The target was a DUF4332 domain-containing protein from Cyanophyceae.

Target sequence: MANFPIHQLPGISEPQAQALANLGLATTEHLRRQGKSVAQRQALAQTLAVPDRYVAKWVVLAELASLPSVGCTYNGLLLHAGVISIAQLAETATSTLYTRIKRLHVKNMQRADLCPSPDQVSTWIQQAKQAKR

Starting minibinder sequence: MKLSKKAKKIIDKIKDILFYIQFQLSPPDREPLIKLMDGILEVEGGGTKNSPEIVRAEIKKAKKSKKKFKDLSKDFDELIELLKELLKALEE

Predicted structure:
């Protein structure tokens, strides 16, 4: 499973990343482990003075990033496409996910070189199935 | 037609609350919210003459889900209010 510095999470601010690091949560693996329960996420949200949903979002992004083919490059894209867990990704058909991603990219992007191919999407799903086992 | 800046901001808020509702549900219960997200993605990507009717349908779905998942009633109320705001923005 891949592991990244916490500041690489999409949408996290530098002060928020530093605050997590100061709590010993400097990596995506640390955040996944210490954000598993409702109580853990609520405690983090209280300490960081952010809404609970911010911590929930960071934990989901950290989980998705643990798939090497996803990383912090595509975890945010998956979240925007409605994928909120590895288990859900494992059960998603390649064509369904690619259609959602293409919808997001073609109509709102000028970076066609960043649009994942169907083969990349299939790789994400296969890694999710392996990790789910 | 392109979406207004106001409509785009409302859609981002809808995505955030849809994420949070799904996060709080067990996997079998997420299907209605996944379909709701699909409708929102269509509005975001298309921004067409069908968009207000899509949003009206999503409001009906959200109200049905609110009745089913009473523990999340406040979160569904936020979703419904944002959907109504989006509908108003699309019709301006």
């Amino acid at each position: 499973m891949a592991n990244f510095p916490i500041h690489q999470l999409p949408g996290i601010s530098e002060p928020q990343a530093q605050a997590l690091a100061n709590l010993g949560l400097a990596t995506t693996e640390h955040l996944r482990r210490q954000g598993k329960s409702v109580a853990q996420r609520q405690a983090l949200a209280q300490t960081l003075a952010v809404p609970d949903r911010y911590v929930a979002k960071w934990v989901v992004l950290a989980e998705l990033a643990s798939l090497p083919s996803v990383g912090c490059t595509y975890n945010g894209l998956l979240l925007h496409a409605g994928v909120i867990s590895i288990a859900q990704l494992a059960e998603t058909a390649t064509s369904t996910l690619y259609t959602r991603i293409k919808r997001l990219h073609v109509k709102n992007m000028q970076r066609a070189d960043l649009c994942p191919s169907p083969d990349q999407v299939s790789t994400w799903i296969q890694q999710a199935k392996q990790a789910k086992r | 037609m392109k979406l207004s800046k106001k409509a785009k901001k409302i859609i981002d808020k809808i995505k955030d609350i849809l994420f949070y509702i799904q996060f709080q549900l067990s996997p079998p219960d997420r299907e209605p919210l996944i379909k709701l997200m699909d409708g929102i993605l269509e509005v975001e990507g298309g921004g067409t003459k069908n968009s207000p009717e899509i949003v009206r349908a999503e409001i009906k779905k959200a109200k049905k889900s609110k009745k089913k998942f009473k523990d999340l009633s406040k979160d569904f109320d936020e979703l419904i209010e944002l959907l109504k705001e989006l509908l108003k923005a699309l019709e301006e």

All structures and effects described here are computed predictions, plausible but untested by experiment.

## Variant 1: F23A

Predicted affinity fell with F23A. On the binder's first helix, F23 had laid its ring against target R41, A56 and V60, whereas alanine made only a backbone hydrogen bond to R41. New contacts elsewhere, including a hydrogen bond from binder Y20 to target D52, apparently could not make up for the lost hydrophobic packing.

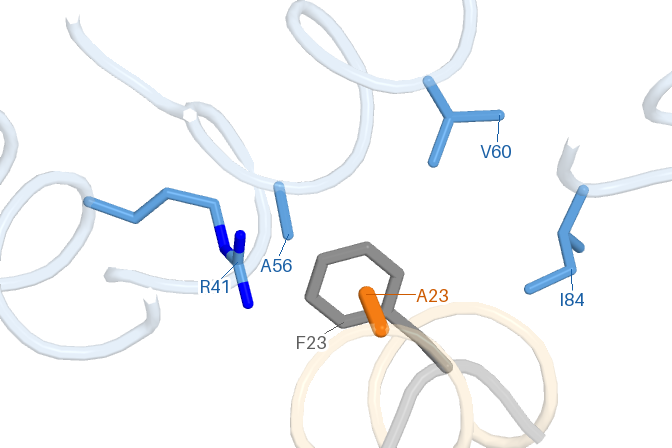
F23A is shown near target R41, A56, V60 and I84, with the old side chain gray, the new one orange and target residues blue. Each close-up shows one of several predicted models, with close polar atoms joined by dashes; the text counts only contacts that most of the models share.

## Variant 2: I34Q

I34Q, on the second helix, was predicted to be harmless but no improvement, and was not kept. Isoleucine had only grazed target Q88 and R100, and glutamine grazed Q88 alone, so there was probably little to lose.

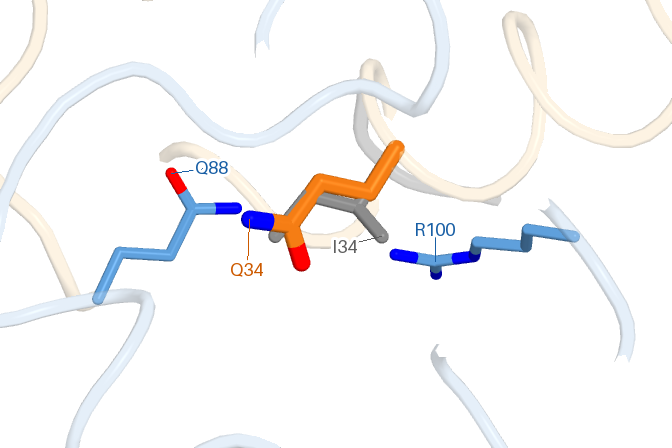
I34Q is shown beside target Q88 and R100.

## Variant 3: D16F/F19V/Y20L/D38W

Computed binding went down sharply with D16F/F19V/Y20L/D38W. Binder D16 and D38 had formed salt bridges with target K57 and R100, respectively. The F19 ring had rested on target A56, K57, V60, L79 and I84, and the Y20 ring on target D52, R53 and A56. The variant could not be placed reliably, and with both charges and both rings gone, no single mutation could be blamed.

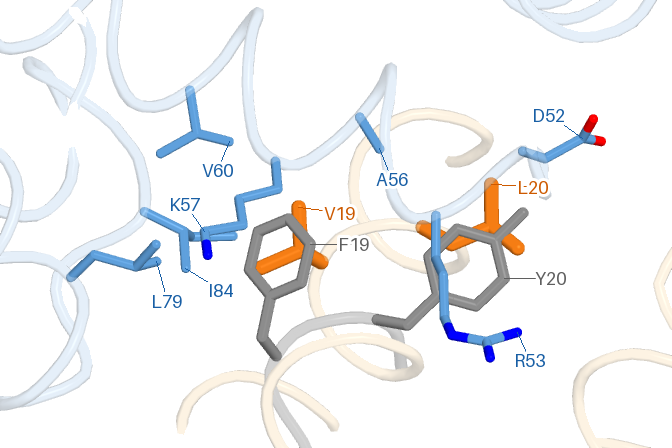
F19V and Y20L are shown with target D52, R53, A56, K57, V60, L79 and I84.

## Variant 4: Y20N/D38G/E42Y/G46K

Y20N/D38G/E42Y/G46K was predicted to be very harmful. Binder E42 and G46 had merely brushed target R103 and K107, so the likelier costs were the loss of the Y20 ring and the D38 salt bridge. Glycine may also have weakened the second helix, though there was no dependable pose to check.

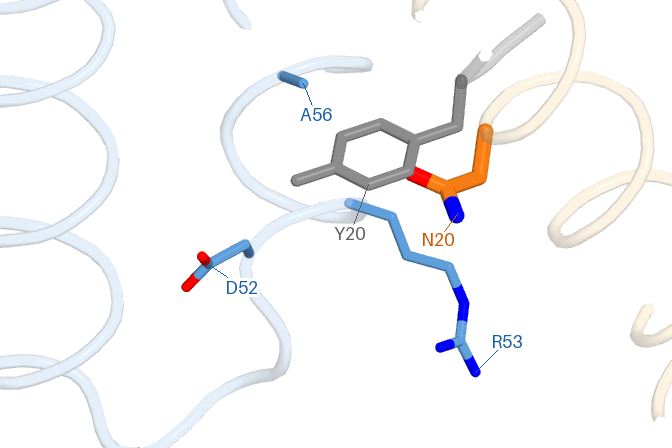
Y20N is shown against target D52, R53 and A56.

## Variant 5: Y20D/F23M

With Y20D/F23M, predicted affinity fell steeply. The two binder rings had met at target A56, with Y20 also reaching target D52. The new binding mode was uncertain, but aspartate may have been repelled by D52, and flexible methionine may have been a poor substitute for a flat ring.

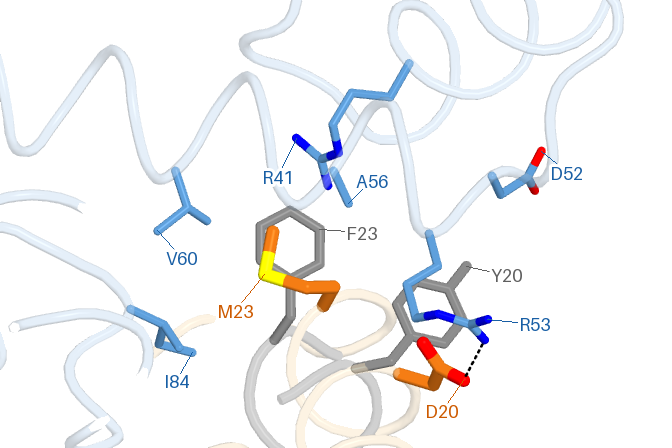
F23M and Y20D are shown near target R41, D52, R53, A56 and V60.

## Variant 6: I17V/E44L

Predicted affinity rose with I17V/E44L, which became the best design so far. Binder position 17, on the first helix, had no consistent target contact with either side chain. On the second helix, E44 had skimmed target L104 and N108, and leucine skimmed only L104. These contacts did not explain the gain, and both mutations were carried forward.

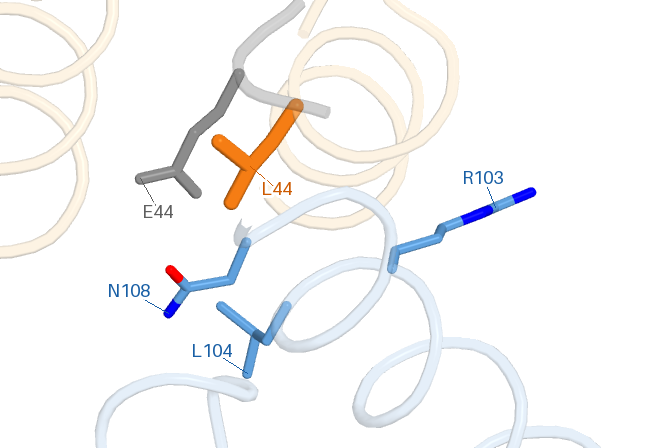
E44L is shown beside target R103, L104 and N108.

## Variant 7: F19R/G45Q

F19R/G45Q sent computed binding far down. Binder F19 had occupied the largely hydrophobic patch around target V60, L79 and I84, while G45 had hardly reached target R103. No trustworthy pose emerged, but an arginine in that patch would probably pay for burying its charge, especially beside target K57.

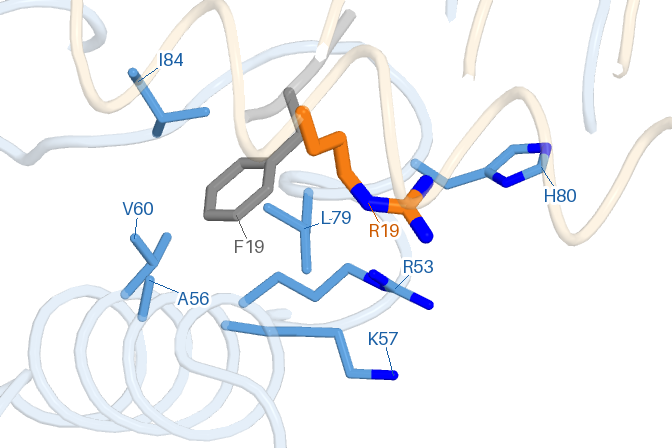
F19R is shown among target A56, K57, V60, L79, H80 and I84.

## Variant 8: K8R/Q22H/F23L/R30K

A large fall in predicted affinity followed K8R/Q22H/F23L/R30K. Binder K8 had made no lasting contact and Q22 only glancing ones, but F23 had covered target R41, A56 and V60, and R30 had leaned on target I84. Leucine and lysine preserve hydrophobicity and charge but not shape, which may have mattered. The variant's pose was too uncertain to tell.

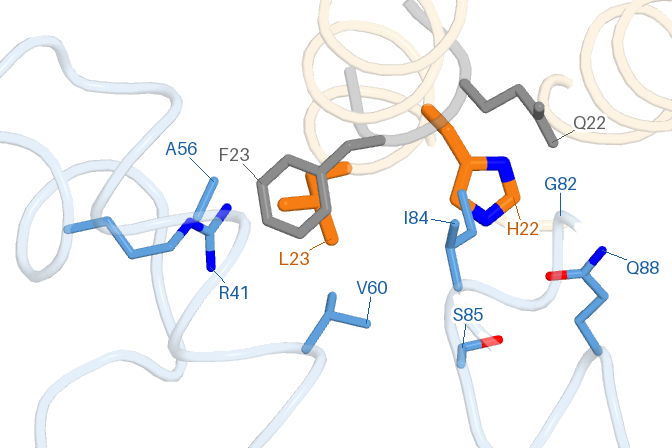
F23L and Q22H are shown with target R41, A56, V60, G82, I84 and Q88.

## Variant 9: F19Y/R30L/E42L/G45R

Computed binding dropped heavily with F19Y/R30L/E42L/G45R. Tyrosine added a hydroxyl to the binder ring that had sat on target V60, L79 and I84. Near target R103, the binder lost the acidic E42 that had lain against it and gained an arginine at 45. A buried hydroxyl or charge repulsion could each have hurt, as could losing binder R30, but no reliable complex was available to distinguish them.

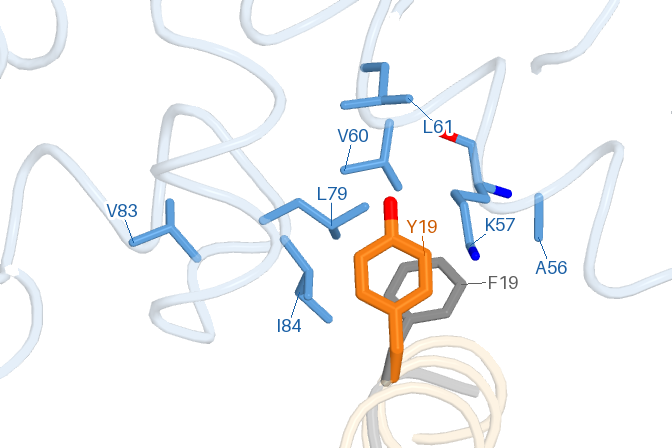
F19Y is shown near target K57, V60, L61, L79, V83 and I84, with the variant laid onto the earlier design's pose.

## Variant 10: D38Y/L41Q

The second-helix pair D38Y/L41Q was predicted to be harmful. Tyrosine replaced the salt bridge to target R100 with packing against R100, R103 and L104. Glutamine gave up leucine's contacts with target A81, R100 and L104 for a hydrogen bond to N108. Although binder E31 picked up a salt bridge to R100, the original acid and hydrophobe seemed to suit this surface better.

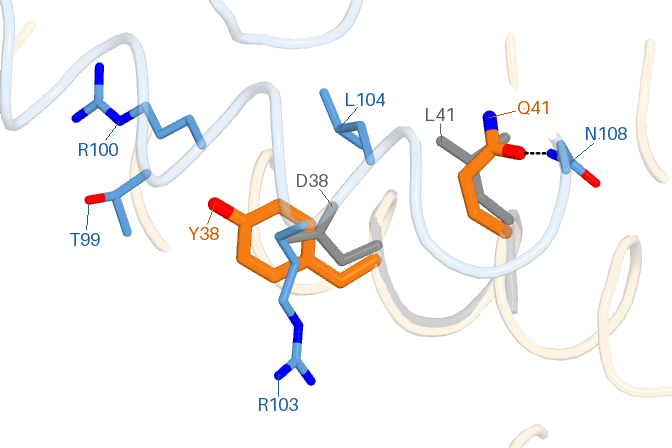
L41Q and D38Y are shown near target R100, R103, L104 and N108, with the old binder laid onto the new pose.

## Variant 11: F19W

F19W lowered predicted affinity greatly. Tryptophan retained phenylalanine's partners, added target G82 and hydrogen-bonded to the backbone of target V83, while binder D16 gained a salt bridge to target R53. However, binder M37 and L41 lost their packing on target G82 and A81, respectively. The larger ring may have made room for itself at the second helix's expense.

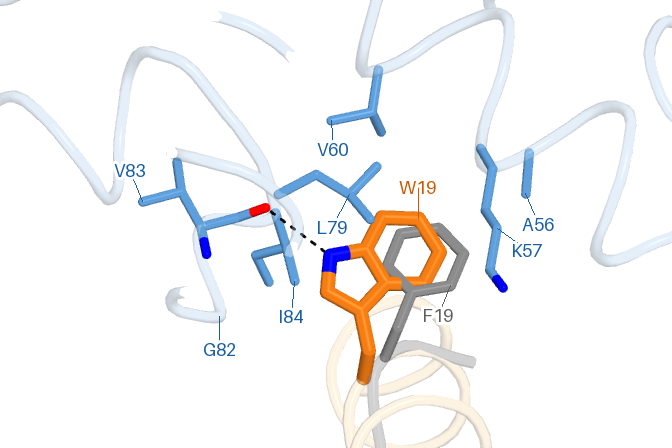
F19W is shown among target A56, K57, V60, L79, G82, V83 and I84.

## Variant 12: R30Q/I34W

Computed binding went down with R30Q/I34W. Binder W34 spread over target G82, V83, Q88, T92 and R100 and made a backbone hydrogen bond to R100, while Q30 kept only a trace of arginine's contact with target I84. The broader interface did not explain the decline. Losing R30 or accommodating the bulky indole may have cost more than the new packing returned.

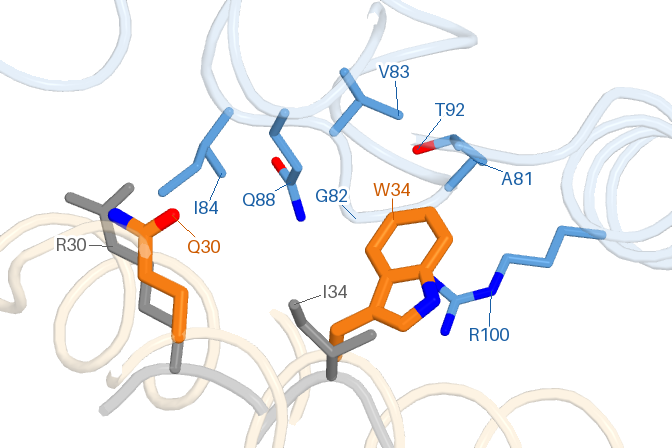
I34W and R30Q are shown with target G82, V83, I84, Q88, T92 and R100.

## Variant 13: F23S

F23S was predicted to be severely harmful. A small, polar serine could hardly replace the binder's ring over target R41, A56 and V60, and the variant had no well-defined pose. Together with F23A, this suggested that the site needed a large hydrophobic side chain.

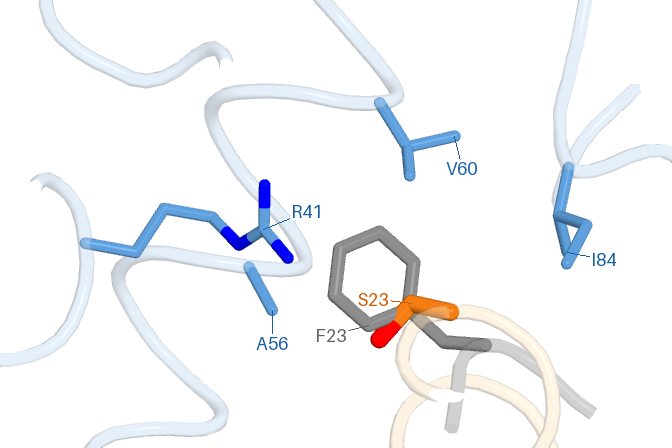
F23S is shown near target R41, A56, V60 and I84.

## Variant 14: K8Y/F19W/M37L/L44E

Computed binding went up with K8Y/F19W/M37L/L44E, making it the best design so far. Binder Y8 now lay against target K107, which also formed salt bridges with binder D12 and the restored E44. Binder K15 reached target L104, though this brought it near the like charge of K107.

Binder W19 sat on target A56, K57 and L79, and L37 contacted target A81 where methionine had contacted G82. Since F19W alone had been very harmful in the predictions, its effect seemed to depend on its companions. Leucine at 37 may have accommodated the indole better, but no variant isolated that pairing.

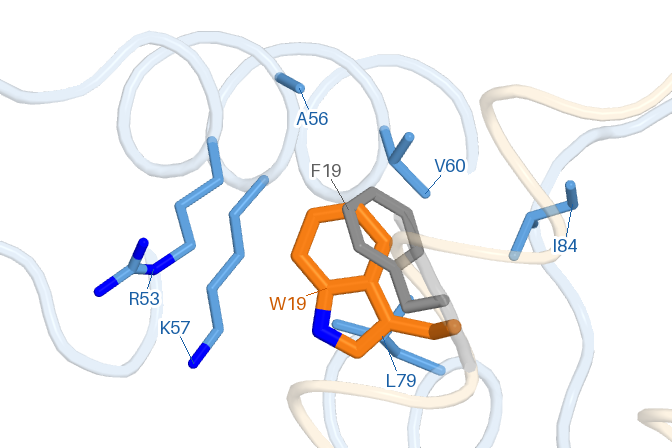
F19W is shown with target R53, A56, K57, V60, L79 and I84.

## Variant 15: D16S/Q22N/I34V/E44K

Predicted affinity fell a long way with D16S/Q22N/I34V/E44K. Serine lost the salt bridge to target K57, and reversing the charge at 44 broke the one to target K107, which also parted from binder D12. Binder positions 22 and 34 were marginal before and after, so the lost charge pairs were the likeliest cause.

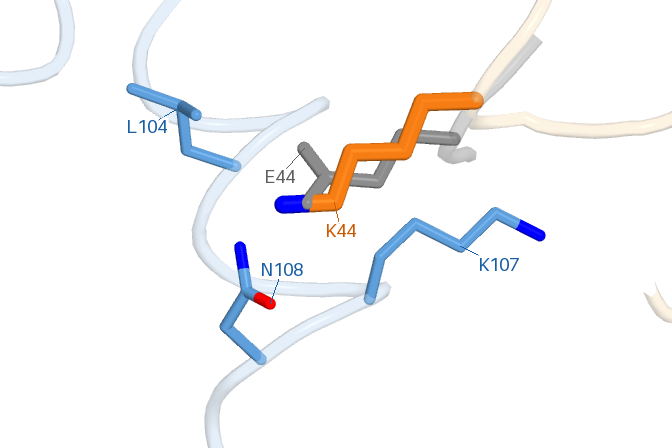
E44K is shown beside target L104, K107 and N108.

## Variant 16: K70P

K70P was predicted to be helpful and joined the best design so far. This binder loop position made no sustained target contact as either residue, so the effect was presumably indirect, perhaps from proline stiffening the loop. Elsewhere, binder Y8, W19 and E44 gained packing on target H105, I84 and L104, respectively. Binder K15 left target L104 and the like-charged K107, and binder D12 lost its salt bridge to K107.

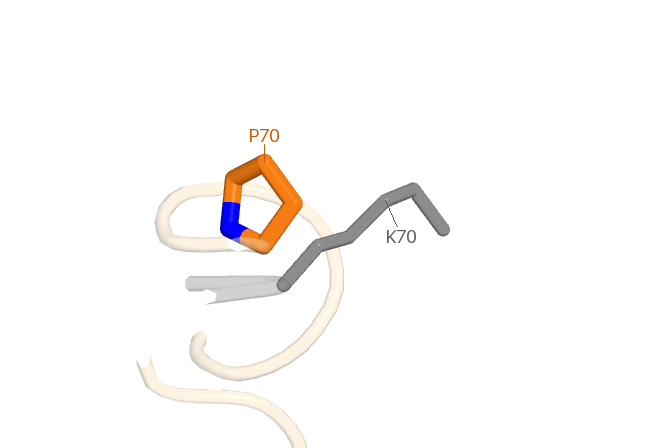
K70P is shown with no target residue close enough to draw.

## Variant 17: R30A/E42L/E44D/G45P

With R30A/E42L/E44D/G45P, computed binding went down steeply. Alanine lost the contact with target I84. Binder E44 had packed against target L104 and H105 and hydrogen-bonded to the H105 backbone, whereas the shorter aspartate paired with target K107. Binder G45 had shared a backbone-to-backbone hydrogen bond with target R103, which vanished with proline, a residue that lacks an amide hydrogen and distorts helices. New packing of binder L42 on R103 apparently did not offset these losses.

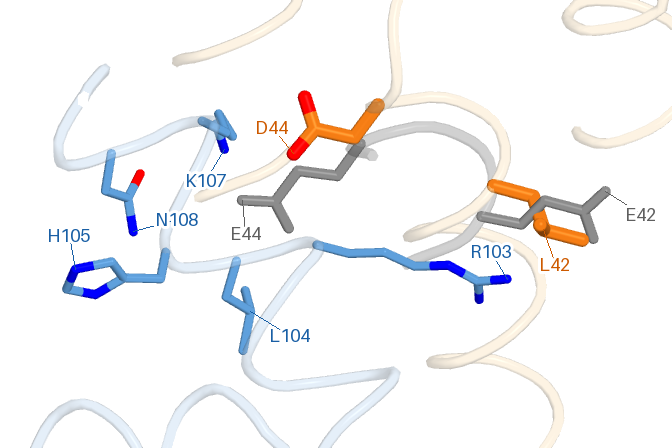
E44D and E42L are shown near target R103, L104, H105, K107 and N108.

## Variant 18: I14S/D16E

I14S/D16E brought a large fall in predicted affinity. Glutamate preserved the salt bridge to target K57, and binder position 14 had no persistent target contact, so the direct contacts offered little explanation. Serine may have weakened the binder's own packing, or the longer acid may have shifted the first helix. Either would fit the rearrangement in which binder Y8, W19 and L41 slipped off target H105, R53 and R103, respectively.

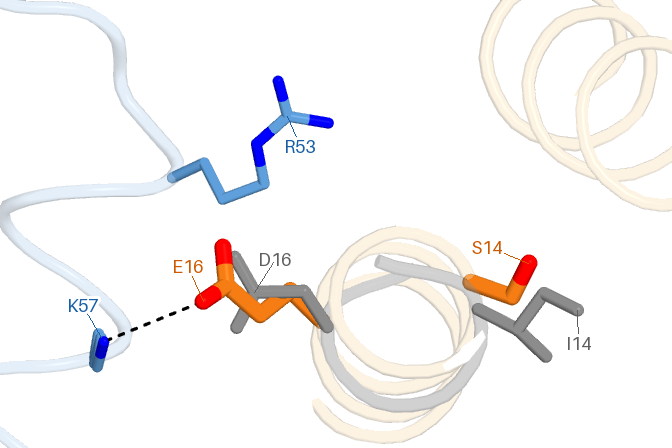
D16E and I14S are shown with target R53 and K57.

## The final design

The best design overall was variant 16, which carried K8Y/I17V/F19W/M37L/K70P, with position 44 back at its original glutamate. Its predicted affinity was far above that of the start, and its interface was modelled with confidence.

Final sequence: MKLSKKAYKIIDKIKDVLWYIQFQLSPPDREPLIKLLDGILEVEGGGTKNSPEIVRAEIKKAKKSKKKFPDLSKDFDELIELLKELLKALEE

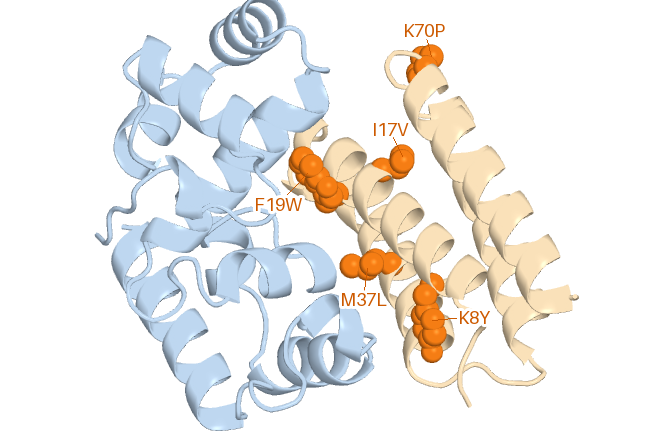
The final complex is shown with the target pale blue, the binder pale orange and side chains that differ from the start as orange spheres.

## What the target wants from a binder

The predictions favored an aromatic cluster on the binder's first helix, with W19 on target R53, A56, K57, L79 and I84, Y20 on target R53 and A56, and F23 on target R41, A56 and V60. The case for F23 was the clearest, since it rested on single mutations. Position 19 accepted phenylalanine, and tryptophan only alongside other changes.

Around that cluster they favored acids facing the target's basic residues: binder D16, D38 and E78 paired with target K57, R100 and R53, respectively, although E78 was never varied. On the second helix, R30 lay against target I84 and the hydrophobic L41 against target R100 and R103, while E44 and G45 hydrogen-bonded to the target backbone at H105 and R103. Binder Y8 and K15 added packing on target H105 and H80, and a proline in the loop at 70 helped indirectly.

The predictions argued against small side chains at binder position 23. On the weaker evidence of combined mutations, they also argued against removing the rings at 19 and 20, adding charge at 19, losing the acids at 16 and 38, replacing R30, making 14 or 41 polar, and placing lysine at 44 or proline at 45. Extra bulk that added contacts did not reliably raise predicted affinity, and the favored designs kept the aromatic cluster and its flanking salt bridges intact together.